# Tuning a nanobody against a bacterial LprI-like protein

The starting design is a 116-residue nanobody set against a mostly helical surface of its target, a bacterial lysozyme inhibitor LprI-like N-terminal domain-containing protein. All structures and binding outcomes here are computed, and none comes from an assay.

Target: MKCYPALLLLLATTAAQAGDDCNEPTTQAAMNICAMQDYARADAALNAAYKKLVSTLDKAQLGRLKTAQRAWIGFRDAQCDYEAGAYEGGSIAPLIHSGCLSTLTEQRTKALTALLDMP

Starting design: QVQLVESGGGLVQPRGSLRLSCAASGFDDDIRVQSWYRQAPGKEREMVSTIVHRYGPKNYSDSVKGRFTISRDNAKNTVYLHMNSLKPEDTAVYYCNAMGIFSNPWGQGTQVTVSS

Predicted starting complex, target first:
């Protein structure tokens, strides 16, 4: 799974250490870090949903799902590059990027979970 | 599709106040960023203020810092621009904008005129 280089985000790495900070972050740096953590959790949930769906499929359907997931990853990365690019050079760009990744990943997880209910 | 409707524009005296509203409706496109822009006659459209839904950070252009406040009511899916200490140079058509996954819609615009 591809991630943006977090090195630019890590320049502000120490402000958001505690869960209380991410409940109510008060600086842009803290919000950026917390948004990266939100994405990490969303990504983990997606991987769990994908693994569960994979476990129910025969070889042909597994191949189709892998193709669909690869295409979706490409879409996610491109869309979030575009959204963050509107704010390039600004301190909120990393927040927008991580937020985009989180939102799309949460939506994909919901979609994959719904496929478990197909007849 | 998301539709944006601005309201609250009008004629106001210098140093007066005005509140603009931008109501969003339509299919869920998971709006992540909402902004206000303005365009004065003969000028390029310029950013006025931005609010990011996640964690709520706000940004303002230098020309409006300290005078304008952006806020959001999640329950009503509405963004506001509270404009205080208005100046004749704030005269413009004000547009709201949203960034969603599938669309980046603009409102129709609302005229703000600050008498000189």
């Amino acid at each position: 799974m591809k991630c943006y280089p977090a090195l630019l985000l890590l320049l502000a790495t120490t402000a958001a250490q505690a869960g209380d900070d991410c409940n109510e972050p008060t600086t842009q740096a803290a919000m950026n870090i917390c948004a990266m953590q939100d994405y990490a959790r969303a990504d983990a949930a997606l991987n769990a949903a994908y693994k569960k769906l994979v476990s129910t499929l025969d070889k042909a359907q597994l191949g189709r799902l892998k193709t669909a997931q690869r295409a979706w990853i490409g879409f996610r990365d491109a869309q979030c590059d575009y959204e963050a690019g509107a704010y390039e050079g600004g301190s909120i760009a990393p927040l927008i990027h991580s937020g985009c990744l989180s939102t799309l990943t949460e939506q994909r997880t919901k979609a994959l979970t719904a496929l478990l209910d197909m007849p | 599709q998301v539709q944006l409707v601005e309201s609250g524009g009008g004629l106001v005296q210098p140093r007066g106040s005005l509140r603009l509203s931008c109501a969003a409706s339509g299919f869920d496109d998971d709006i992540r960023v909402q902004s206000w822009y303005r365009q004065a006659p003969g000028k390029e459209r310029e950013m006025v203020s931005t609010i990011v839904h996640r964690y709520g950070p706000k940004n303002y252009s230098d020309s409006v810092k300290g005078r304008f406040t952006i806020s959001r009511d999640n329950a009503k899916n509405t963004v506001y621009l509270h404009m205080n200490s208005l100046k004749p140079e704030d005269t413009a058509v004000y547009y709201c904008n949203a960034m969603g996954i599938f669309s980046n819609p603009w409102g129709q615009g609302t005229q703000v005129t600050v008498s000189s």

Numbering runs sequentially along each chain, without an antibody scheme. In CDR2, Tyr55 lies against target Pro25, Met31, Cys34 and Ala35 and hydrogen-bonds to target Asp38, which also forms a salt bridge with binder Arg54. Binder Thr50, Val52 and Pro57 cover a hydrophobic patch that includes target Tyr87, Ile92 and Leu95. Arg32 in CDR1 pairs with target Glu83, and CDR3 adds Met99 and Ile101.

Each trial is compared with the baseline, the best design so far.

## CDR1 and CDR2

Trial 1 changes binder aspartate 30 to serine, and predicted affinity holds level. Either side chain only grazes target Thr103 and Gln107, which suggests that little depends on it. Asp30 stays.

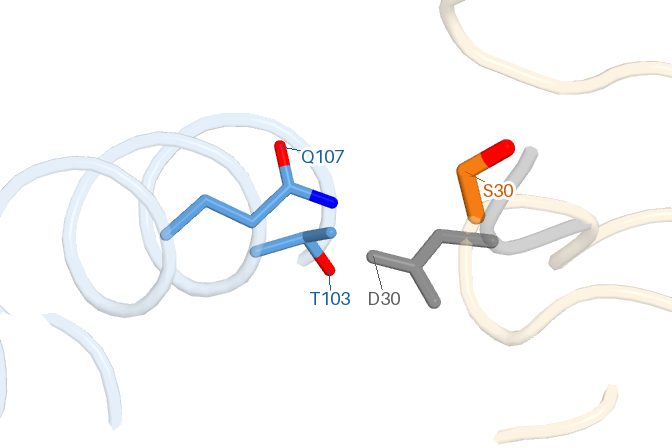
Aspartate 30 to serine near target Thr103 and Gln107, with the old side chain gray, the new one orange and target residues blue. Each close-up shows one of several predicted models, with close polar atoms joined by dashes; the text follows the consensus of the predictions, so the two can differ.

Trial 2 combines aspartate 30 to asparagine, serine 35 to threonine and tyrosine 55 to serine. The binder is expected to bind less tightly. It has no reliable pose, and the mutations are dropped. Losing the ring that covers target Met31 and its neighbors is a plausible cause, though this trial cannot isolate it.

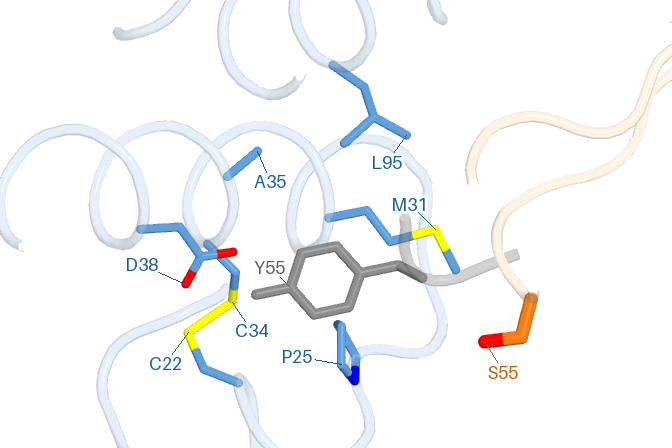
Tyrosine 55 to serine, laid onto the earlier pose, near target Pro25, Met31 and Asp38.

## CDR3 and the neighboring loops

Trial 3 makes methionine 99 to arginine, isoleucine 101 to leucine and phenylalanine 102 to tyrosine. In prediction, this variant looks like a better binder than the baseline. Arg99 gives up methionine's contact with target Tyr87 but stays against target Glu83, where a positive charge should be welcome. Leu101 preserves a backbone hydrogen bond to target Gln79 and contact with target Leu104, while Tyr102 begins to brush the target. Binder Arg32 also gains a hydrogen bond to target Thr103. The credit cannot be divided, and all three mutations carry forward.

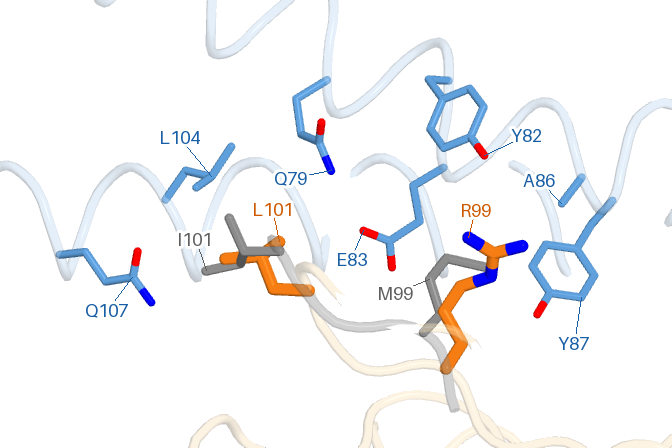
Methionine 99 to arginine and isoleucine 101 to leucine near target Gln79, Glu83, Tyr87 and Leu104.

Trial 4 looks at proline 57 to arginine with tyrosine 102 to proline. The predicted call is sharply reduced binding. No trustworthy pose emerges, so explanations are tentative: arginine puts a long, charged chain where Pro57 meets target Gln28, Met31 and Leu95, and a new proline may distort CDR3. Neither is kept.

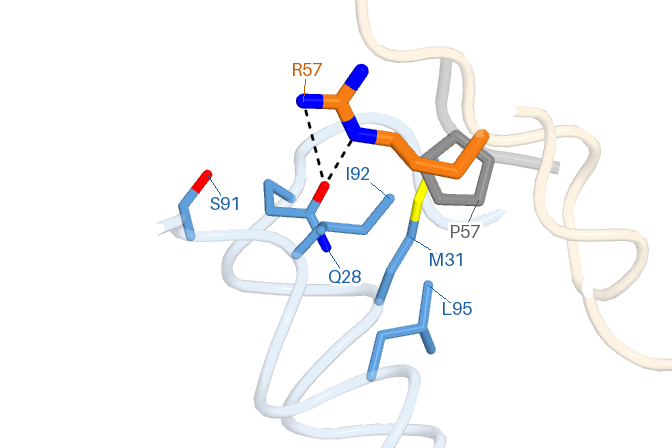
Proline 57 to arginine near target Gln28, Met31, Ile92 and Leu95.

Trial 5, valine 33 to isoleucine with leucine 101 to arginine, gives about the same predicted affinity. Arg101 forms a salt bridge with target Glu106, and its backbone hydrogen bond moves from target Gln79 to Gln107. However, binder residue 33 leaves target Tyr87, and binder Val52 loses target Ile92 and Ile96. Gains and losses may cancel, and the baseline stands.

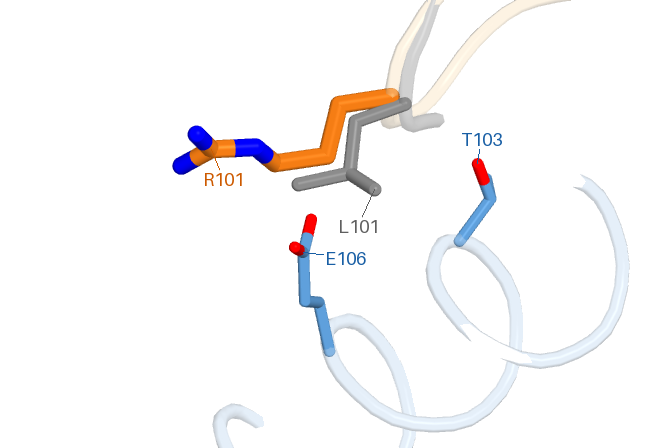
Leucine 101 to arginine near target Thr103 and Glu106, with the old binder laid onto the new pose.

With asparagine 104 to phenylalanine in trial 6, the binder is expected to bind far less tightly. Binder Asn104 has no lasting target contact to lose, and the variant cannot be placed reliably, so contacts do not explain the drop. The baseline is unchanged.

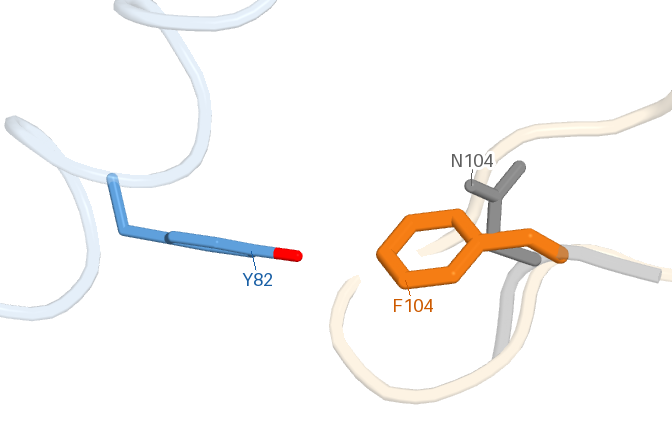
Asparagine 104 to phenylalanine near target Tyr82.

Trial 7's variant, tyrosine 102 to isoleucine, is modelled as a worse binder than the baseline. Its pose is uncertain. Tyr102 lightly touches target Phe75, Leu104 and Gln107, and a shorter, branched side chain may suit that edge less well. Tyrosine stays.

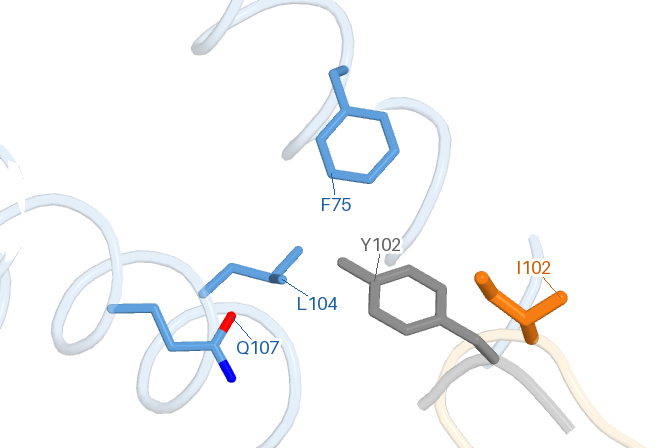
Tyrosine 102 to isoleucine near target Phe75, Leu104 and Gln107.

## Around the target's hydrophobic patch

Trial 8 looks at proline 57 to alanine, and the prediction is essentially no effect on binding. Alanine only skims target Gln28, Met31 and Leu95, which proline meets firmly. Binder Thr50 and Asn59 settle onto target Ile92, perhaps offsetting this and the packing lost at target Glu83. The baseline stays as it is.

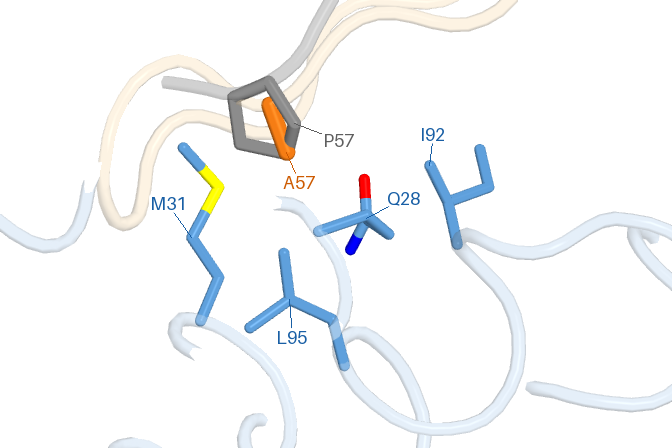
Proline 57 to alanine near target Gln28, Met31, Ile92 and Leu95.

Trial 9 pairs serine 35 to lysine with proline 57 to alanine, for a large gain in predicted affinity. The pose shifts. Ala57 rests on target Ile92 and Leu95, while target Tyr87 trades contact with binder Val33 for framework Met47 and a hydrogen bond from binder Thr50. Binder Arg32 switches its salt bridge from target Glu83 to Glu106.

Since Ala57 alone is neutral, Lys35 appears to matter, by itself or together with alanine. It makes only a glancing contact with target Tyr87, so it may act by favoring the new pose. Both mutations carry forward.

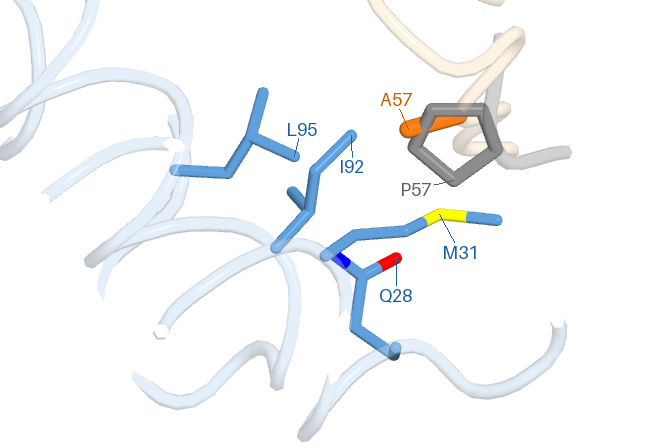
Proline 57 to alanine among target Gln28, Met31, Ile92 and Leu95.

With asparagine 59 to glycine and arginine 99 to serine in trial 10, the binder is expected to bind much less tightly. Glycine gives up asparagine's close fit against target Tyr87 and Ile92, and serine loses the salt bridge that Arg99 now makes with target Glu83. Either loss could be responsible, and both mutations are discarded.

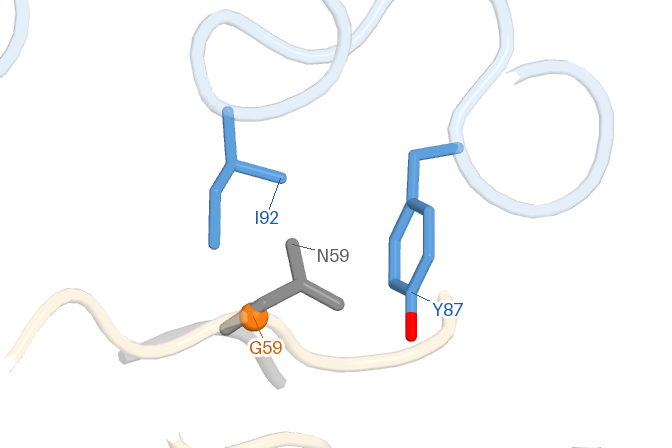
Asparagine 59 to glycine near target Tyr87 and Ile92.

Trial 11's variant, tyrosine 55 to arginine, looks like a far worse binder in prediction. It finds no dependable pose. Tyrosine offers a flat ring to target Pro25, Met31, Cys34 and Ala35, and hydrogen-bonds to target Asp38 and the Cys34 backbone. Arginine could in principle pair with Asp38, so the result suggests that shape matters more here than charge, consistent with serine in trial 2. Tyr55 stays.

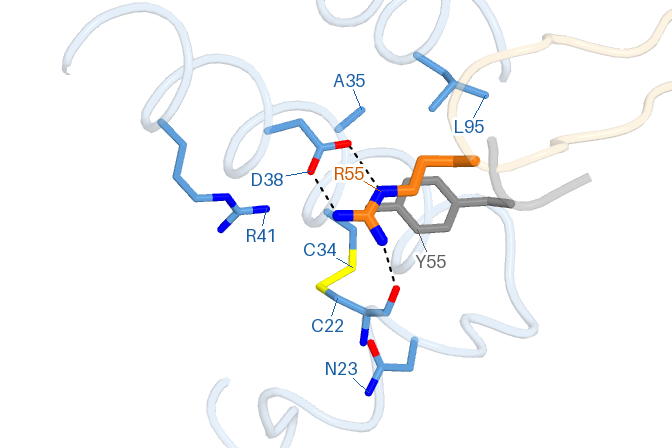
Tyrosine 55 to arginine near target Cys34, Ala35, Asp38 and Arg41.

## Around target Glu83 and the interface rim

Trial 12 looks at asparagine 104 to phenylalanine on the current baseline. The predicted call is enhanced binding, and Phe104 is kept. Its ring lightly contacts target Gln79 and Glu83, where asparagine has no steady partner, though such faint contacts explain little. The same mutation fares badly in trial 6, before Lys35 and Ala57 arrive, so the shifted pose may accommodate it better. A mutation's effect can reverse when its background changes.

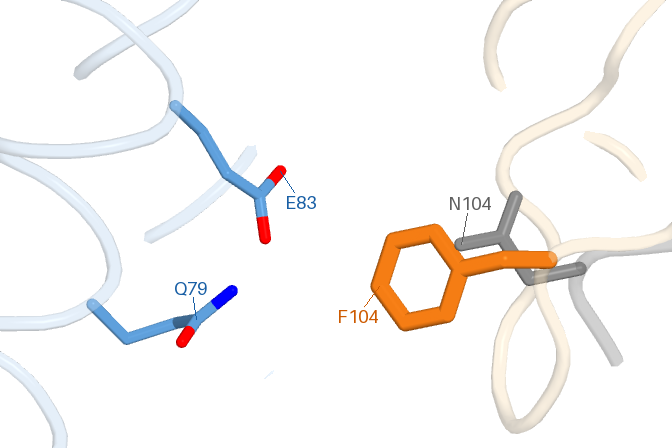
Asparagine 104 to phenylalanine near target Gln79 and Glu83.

Trial 13, threonine 50 to lysine with arginine 99 to asparagine, brings a large loss of predicted affinity. The variant's placement is unresolved. Lysine may be too long to reproduce threonine's fit and hydrogen bond with target Tyr87, and neutral asparagine cannot form a salt bridge with target Glu83. Neither is adopted.

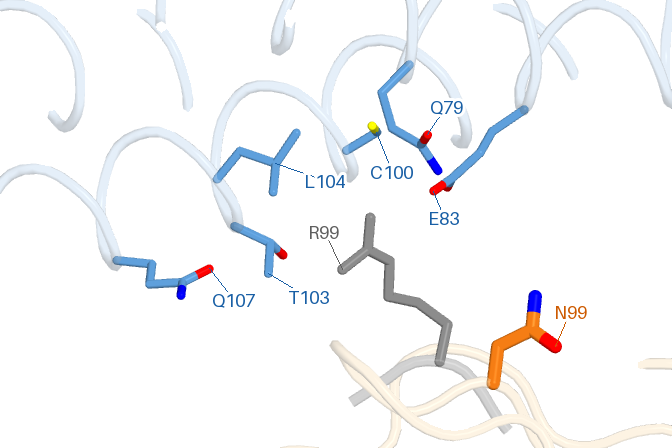
Arginine 99 to asparagine near target Gln79, Glu83 and Thr103.

With aspartate 29 to glycine in trial 14, the binder is expected to bind far less tightly. Neither residue steadily touches the target, so direct contacts offer no explanation. Glycine might loosen CDR1, and elsewhere binder Leu101 loses contact with target Glu106. Asp29 stays.

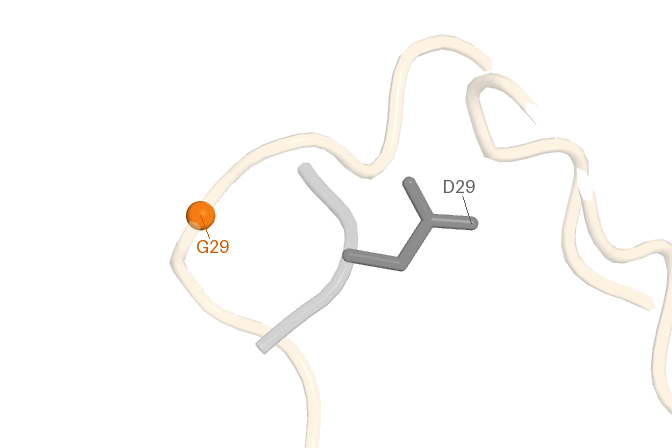
Aspartate 29 to glycine, with the old binder laid onto the new pose and no target residue near enough to draw.

Trial 15's variant, valine 33 to isoleucine, is modelled as neither a better nor a worse binder than the baseline. Valine has no stable target contact in this pose, and the slightly larger isoleucine merely brushes target Ile96, probably burying too little to matter. Val33 remains.

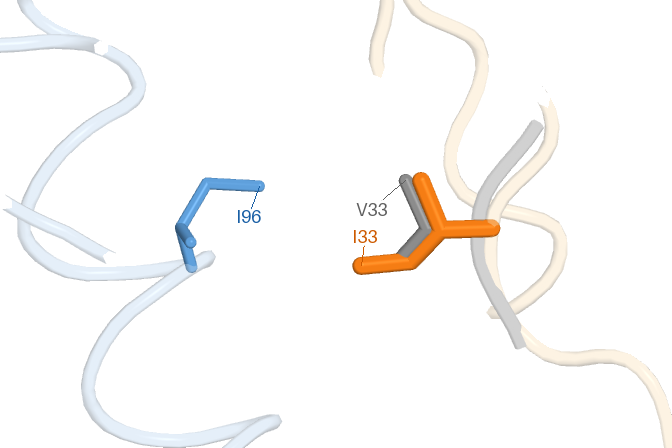
Valine 33 to isoleucine near target Ile96.

Trial 16 looks at arginine 99 to tryptophan with leucine 101 to tyrosine. The prediction is greatly reduced binding. Trp99 lies against target Glu83 and Tyr87 but offers no charge, and binder Arg32 leaves target Glu106 for Glu83. Tyr101 meets target Thr103 and Gln107, but lacks leucine's backbone hydrogen bond and its contacts with target Glu106 and Lys110. Aromatic bulk seems a poor exchange for these interactions, and both mutations are dropped.

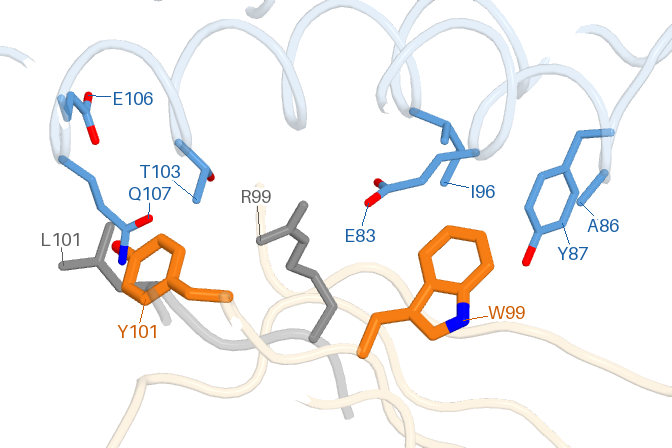
Arginine 99 to tryptophan and leucine 101 to tyrosine near target Glu83, Tyr87, Thr103, Glu106 and Gln107.

## The whole interface

The best design comes from trial 12 and is predicted to bind far better than the start. It carries Lys35, Ala57, Arg99, Leu101, Tyr102 and Phe104, and its interface is modelled with confidence.

Final design: QVQLVESGGGLVQPRGSLRLSCAASGFDDDIRVQKWYRQAPGKEREMVSTIVHRYGAKNYSDSVKGRFTISRDNAKNTVYLHMNSLKPEDTAVYYCNARGLYSFPWGQGTQVTVSS

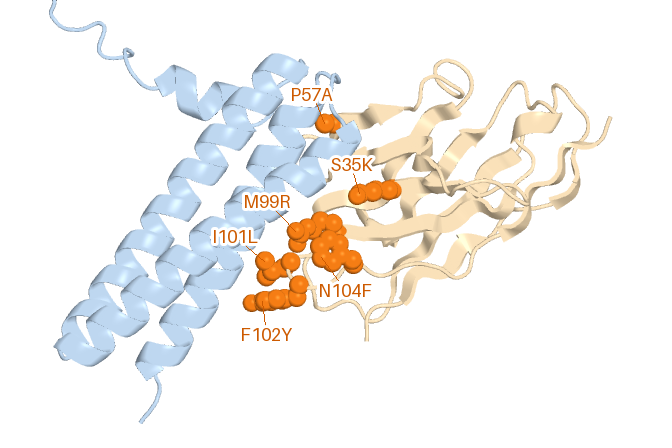
The final complex, with the target pale blue, the binder pale orange and side chains that differ from the start as orange spheres.

The predictions favor a binder that covers the target's hydrophobic surfaces and pairs with the surrounding acids. Binder Tyr55 supplies a ring beside target Met31 and a hydrogen bond to target Asp38. Binder Met47 and the compact Thr50, Val52, Ala57 and Asn59 fit over target Tyr87, Ile92 and Leu95, in a pose that appears with Lys35. Binder Arg32, Arg54 and Arg99 pair with target Glu106, Asp38 and Glu83, respectively. Beside target Gln107, the favored binder residues are Leu101 and an aromatic Tyr102, while Phe104 helps only in the background containing Lys35 and Ala57.

The predictions disfavor replacing binder Tyr55, putting isoleucine at 102 or glycine at 29, and combining Arg57 with Pro102. Every variant that removes Arg99 also fares far worse, though each carries a second mutation.